# Shaping a nanobody against BolA

The target is the cell division protein BolA from Erwiniaceae, possibly a single domain of it. Its site combines helices and loops, with hydrophobic side chains lying among lysines and glutamines.

Target sequence: MKDSEIKKLLITSLPLEKVYVSSDSSNYFKIIAVGKIFSKLNYVQKQQLIYKQLAKYISNNTIHAISIKTYTPEEWSSNKEIGNF

Starting nanobody: DVQLVESGGGVVQPGGSLRLSCVASGYSIRGSIGGWYRQAPGKEREKVAHIASPDVIDYADSAKGRFTISRDESKNTVYLQMNSLRPEDTAAYYCRALDLRSLPDYWGQGTLVTVSS

All structures and binding effects here are computed predictions, not laboratory measurements. Numbering runs sequentially along each chain rather than following an antibody scheme, and CDR1 to CDR3 are the nanobody's binding loops.

## The CDR2 edge and CDR1

Problem: How does D to E at position 55, in CDR2, rate for binding?

Solution: Neutral, by prediction, so the starting nanobody remains the best design so far. D55 grazes the target's K36 and K40, and E55 grazes only K36. The longer acid apparently finds no firmer partner.

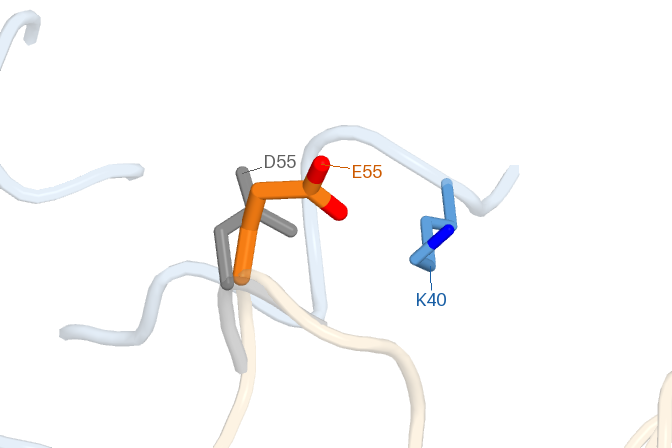
D to E at position 55 near target K40, with the old side chain gray, the new one orange and target residues blue. Throughout, dashed lines are the polar contacts of just the one model drawn; the text follows the consensus of the predictions, so the two can differ.

Problem: Suppose CDR1 takes I to M at position 33. Is that an upgrade?

Solution: No, it is modelled as a wash and is not kept. Both side chains rest against the target's P15, which seems to accept either hydrophobic shape.

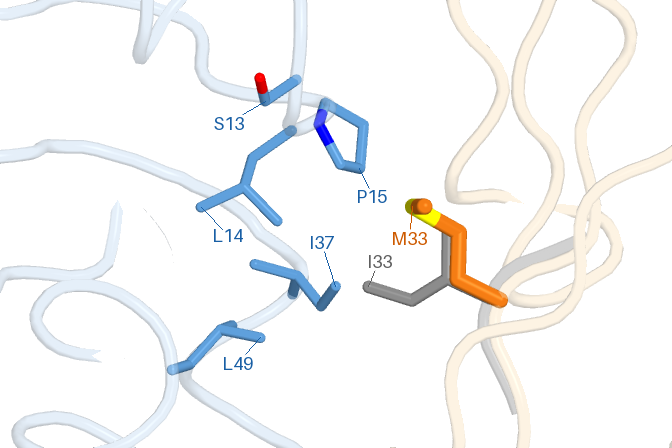
I to M at position 33, with target S13, L14, P15, I37 and L49.

## CDR2 and CDR3 across the loops and helices

Problem: Would L to S at position 103, in CDR3, disrupt binding?

Solution: Yes, predicted binding suffers. L103 lies against the target's Q48, L49 and K52, and its backbone hydrogen-bonds to K52. The serine design has no reliable placement, plausibly because a small polar group cannot cover that helical surface.

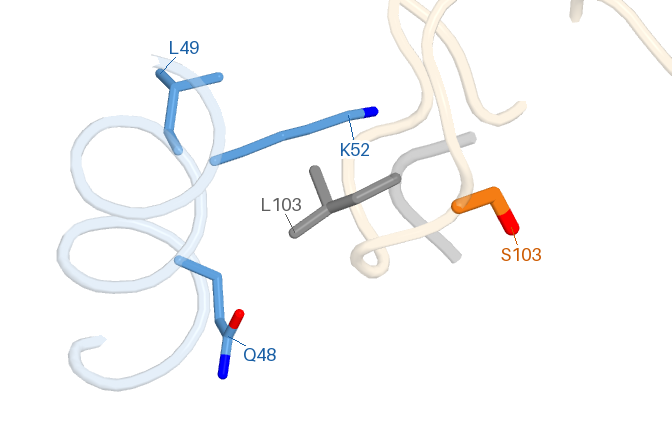
L to S at position 103, with target Q48, L49 and K52.

Problem: How do D to E at position 58 and D to A at position 105 rate together?

Solution: Harmful, the prediction says. In CDR2, D58 sits against the target's P15, while D105 in CDR3 brushes its K52. One acid lengthens and the other disappears, but the resulting fit is uncertain and neither swap can be blamed alone.

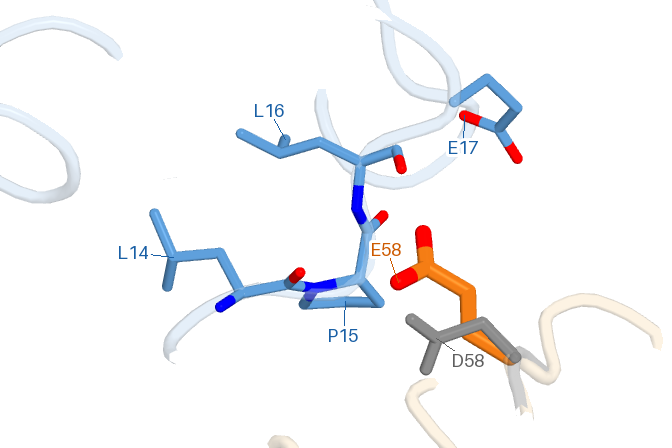
D to E at position 58, overlaid on the earlier design's pose, with target L14, P15, L16 and E17.

Problem: Suppose the swap is L to I at position 103. Is that an upgrade?

Solution: No, a predicted downgrade, with no dependable binding arrangement. Isoleucine is just as hydrophobic but branches nearer the backbone, so leucine's shape may matter against the target's Q48, L49 and K52.

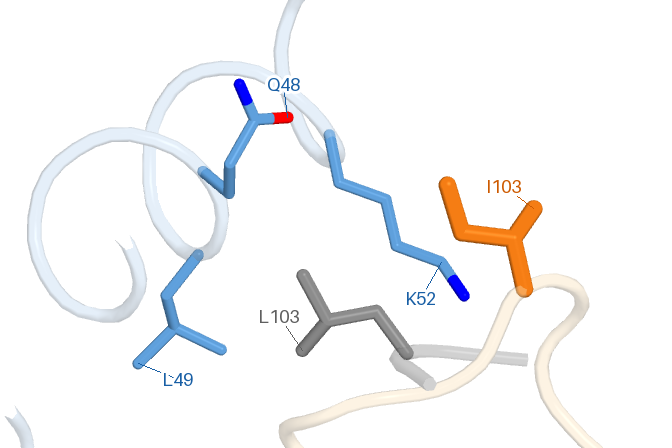
L to I at position 103, overlaid on the earlier design's pose, with target Q48, L49 and K52.

Problem: Would H to Y at position 50, in CDR2, disrupt binding?

Solution: Yes, weaker binding is expected. H50 nestles against the target's S13, L14 and P15. Tyrosine's larger ring may crowd that stretch, though this design cannot be placed well enough to tell.

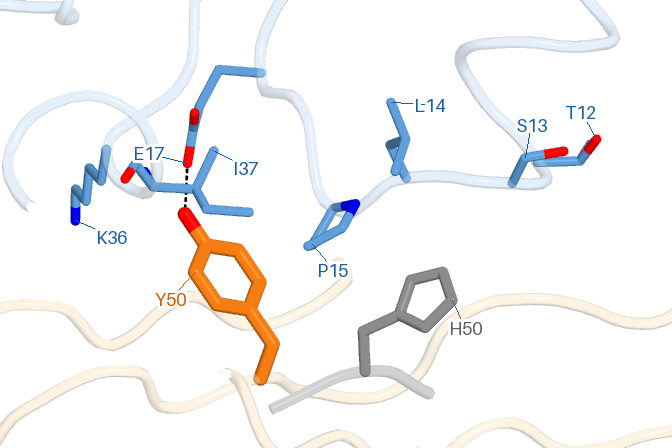
H to Y at position 50, with target residues including S13, L14 and P15.

Problem: How does V to P at position 56, in CDR2, rate?

Solution: Harmful, as modelled. V56 meets the target's P15, K36 and I37, whereas the proline design finds no convincing position. Proline restricts the backbone and removes its amide hydrogen, which may distort CDR2.

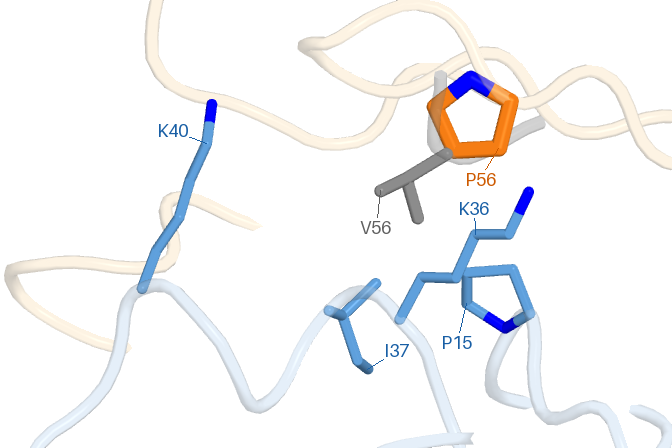
V to P at position 56, with target P15, K36, I37 and K40.

Problem: Suppose H to R at position 50 comes with R to K at position 96. Is that an upgrade?

Solution: No, a large predicted downgrade. H50 covers the target's S13 to P15, and R96 in CDR3 hydrogen-bonds to the backbone of that S13. Arginine lacks histidine's compact ring, and lysine lacks arginine's broad hydrogen-bonding tip. Either could matter, and the new contacts are unresolved.

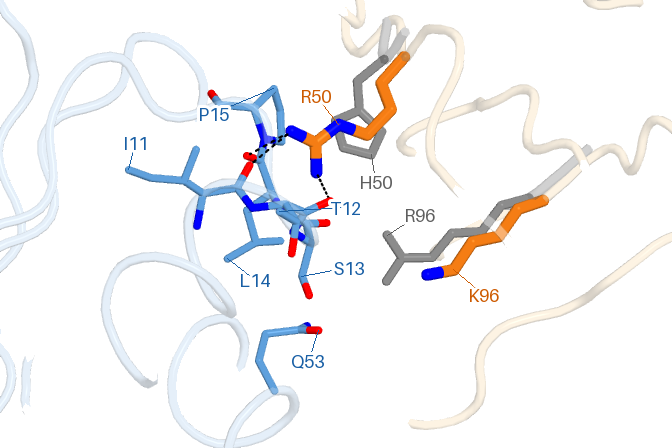
H to R at position 50 and R to K at position 96, with target I11 through P15 and Q53.

Problem: Would S to N at position 53, with D to N at position 105, disrupt binding?

Solution: Yes, computed binding worsens. S53 in CDR2 only skims the target's K40, as D105 does its K52, and the new design has no clear placement. Such faint contacts do not explain the loss.

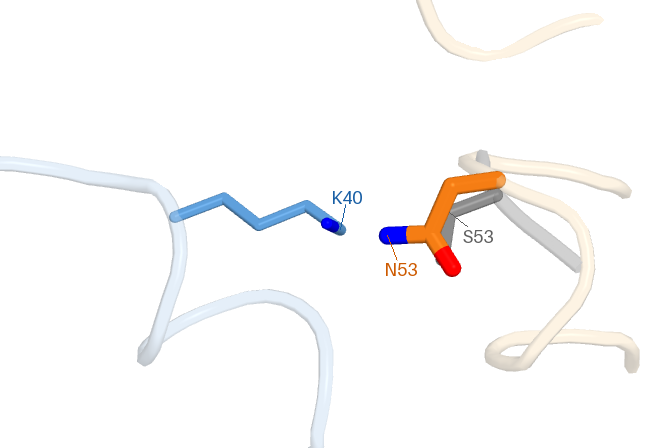
S to N at position 53, overlaid on the earlier design's pose, with target K40.

Problem: How does L to Q at position 100, in CDR3, rate?

Solution: It is expected to harm binding. L100 leans on the target's L41, and no trustworthy fit emerges with glutamine. A polar amide probably suits that hydrophobic neighbour poorly.

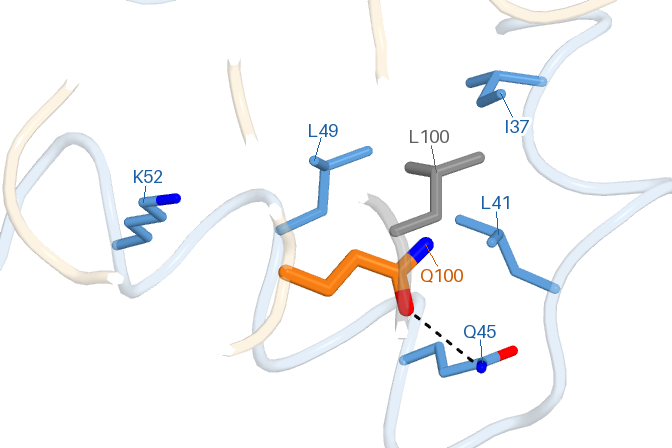
L to Q at position 100, with target residues including I37, L41 and L49.

Problem: Suppose CDR3 takes L to F at position 98. Is that an upgrade?

Solution: No, a modelled downgrade. L98 rests against the target's K52, whose long hydrocarbon stem can partner a leucine. A rigid ring may be too bulky here, although its position remains uncertain.

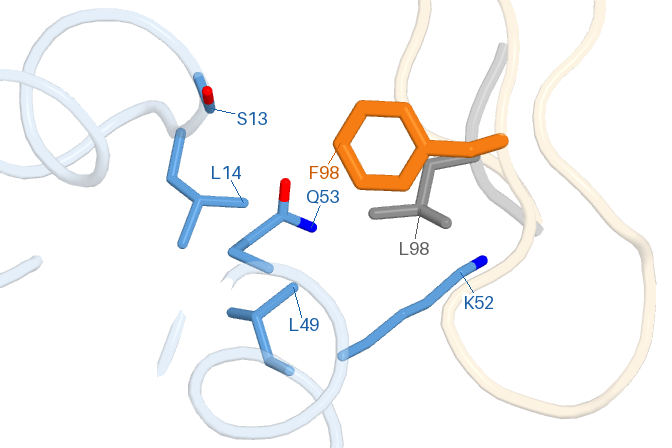
L to F at position 98, with target residues including L49, K52 and Q53.

## Around the target's I37 and K40

Problem: Would A to Y at position 52, in CDR2, disrupt binding?

Solution: No, it enhances predicted binding, and this becomes the best design so far. A52 hardly reaches the target's I37, but Y52 lies against both I37 and K40, probably filling space that alanine leaves empty.

Elsewhere, binder K47 gains contact with target T12, binder L100 meets target L49, and the backbone of binder D99 hydrogen-bonds to target K52. Binder L103 loses touch with target Q48.

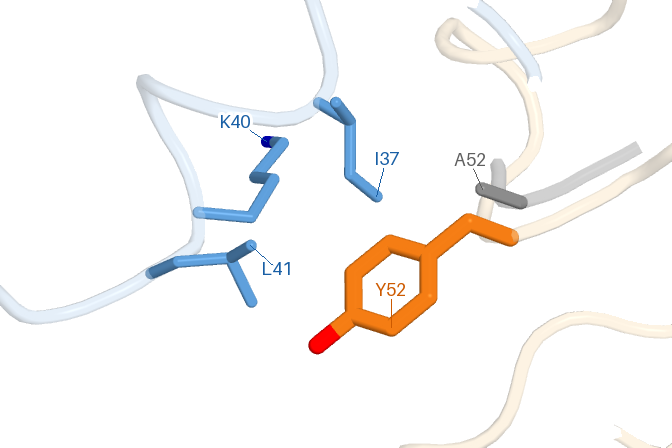
A to Y at position 52, with target I37, K40 and L41.

Problem: With Y52 carried forward, how do V to I at position 56 and D to E at position 105 rate?

Solution: Beneficial, by prediction, and both are kept. I56 retains valine's contacts with the target's K36, I37 and K40 and also reaches P15. D105 forms a salt bridge with target K52 in the Y52 design, while E105 has no lasting contact.

Binder L100 gains target I37, and binder L103 gains target Q48 and L49. Binder D55 loses a salt bridge to target K40, and D99 loses its hydrogen bond. Fuller packing may outweigh these polar losses, but neither swap is tested alone.

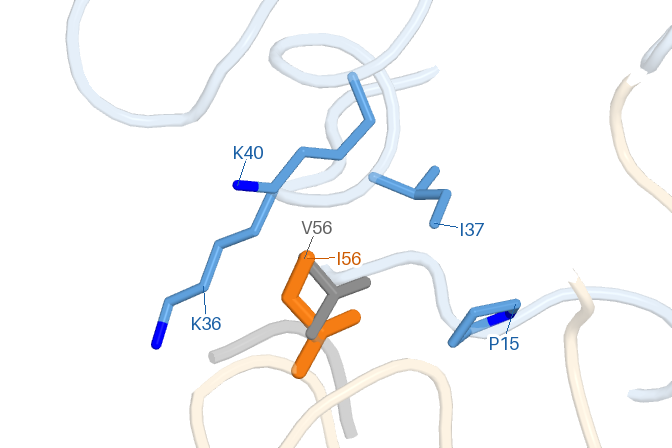
V to I at position 56, with target P15, K36, I37 and K40.

## Around the target's K52 and S13

Problem: Suppose this new background takes L to I at position 103. Is that an upgrade?

Solution: No, it is again a predicted downgrade. I103 keeps the target's Q48 and K52 and adds a backbone hydrogen bond to K52, but loses L49. Leucine's reach to that hydrophobic residue seems worth more.

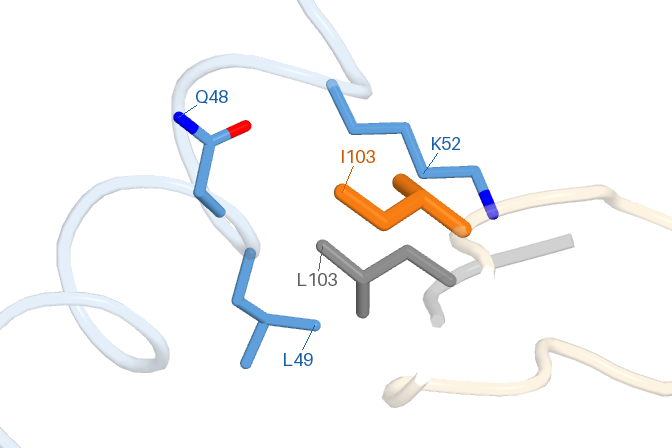
L to I at position 103, with target Q48, L49 and K52.

Problem: Would D to G at position 58, with R to K at position 96, disrupt binding?

Solution: Yes, modelled binding falls sharply. D58 touches the target's P15, while R96 presses on its S13 and bonds to the backbone there. Glycine removes a side chain and lysine shortens another, but their effects cannot be separated, and no credible complex emerges.

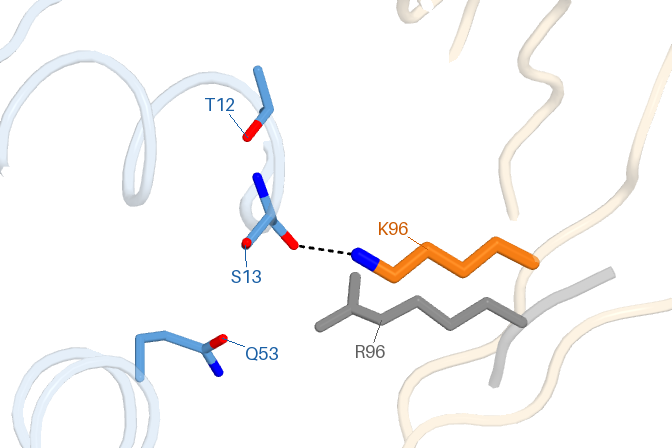
R to K at position 96, with target T12, S13 and Q53.

Problem: How do H to A at position 50 and L to G at position 103 rate together?

Solution: Very harmful, as computed. The swaps strip away side chains covering the target's S13 to P15 and its Q48, L49 and K52. The design has no settled placement, probably through lost packing at either or both patches.

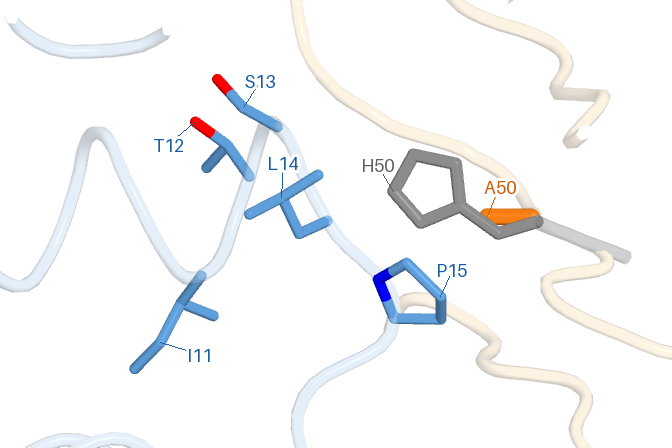
H to A at position 50, overlaid on the earlier design's pose, with target I11 through P15.

Problem: Suppose the swap is R to W at position 96. Is that an upgrade?

Solution: No, a steep predicted downgrade. Tryptophan only grazes the target's S13 and loses arginine's hydrogen bond to its backbone. Binder L98 gains contact with target K52 as binder L103 loses it. Aromatic bulk apparently cannot replace a long, well-placed hydrogen-bond donor.

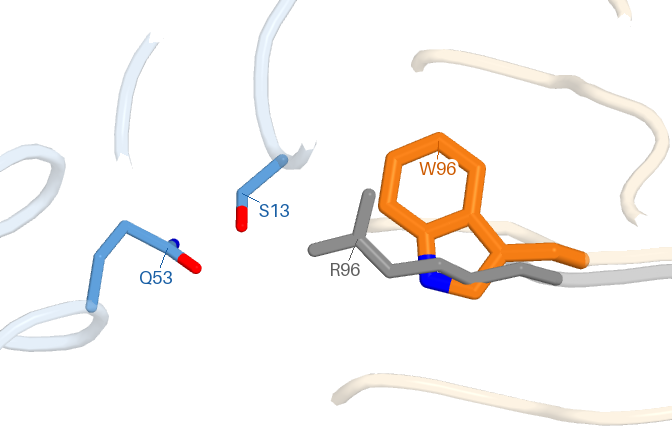
R to W at position 96, with target S13 and Q53.

## Around the target's L41

Problem: Would L to I at position 100 disrupt binding?

Solution: No, predicted binding improves, and the swap is kept. L100 contacts the target's I37 and L49, whereas I100 contacts I37 and L41. The backbone of binder D55 now hydrogen-bonds to target K36, binder R101 bonds to the backbone of target K40, and binder L98 meets target K52. Unlike glutamine, isoleucine keeps this position hydrophobic, and its branching may help reseat the loop.

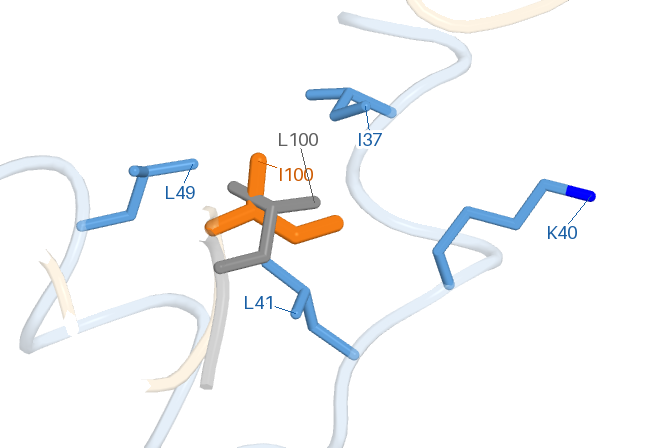
L to I at position 100, with target I37, K40, L41 and L49.

## What the target wants

The best design overall carries Y52, I56, I100 and E105, and is predicted to bind far better than the starting nanobody.

Final sequence: DVQLVESGGGVVQPGGSLRLSCVASGYSIRGSIGGWYRQAPGKEREKVAHIYSPDIIDYADSAKGRFTISRDESKNTVYLQMNSLRPEDTAAYYCRALDIRSLPEYWGQGTLVTVSS

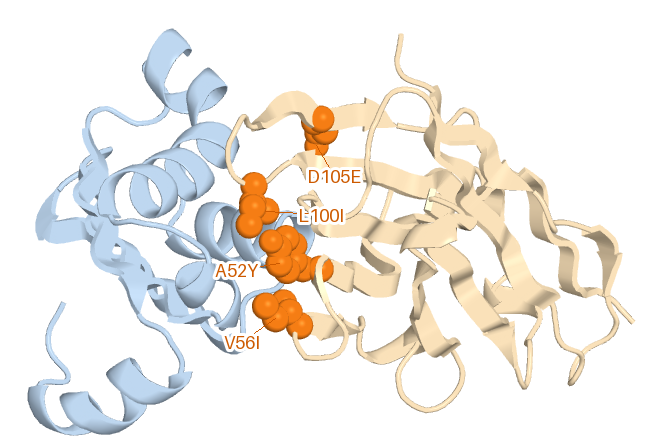
The whole final complex, with the target pale blue, the binder pale orange and side chains that differ from the start as orange spheres.

The predictions favor hydrophobic packing around the target's I37, supplied by tyrosine at binder position 52 and isoleucine at 100. Isoleucine at 56 joins this patch, though its benefit is seen only alongside E105. Against the target's K52 helix, they favor leucine at binder positions 98 and 103.

Along the target's I11 to P15, they favor the binder's compact H50 ring and hydrogen bonds to the target backbone, notably from R96. Framework residues Y37 and K47 also bond to that backbone but are never varied.

The binder tolerates methionine at 33 and glutamate at 55 without predicted gain. The predictions advise against larger rings at 50, aromatics at 96 or 98, proline at 56, polar replacements at 100 or 103, and even isoleucine at 103.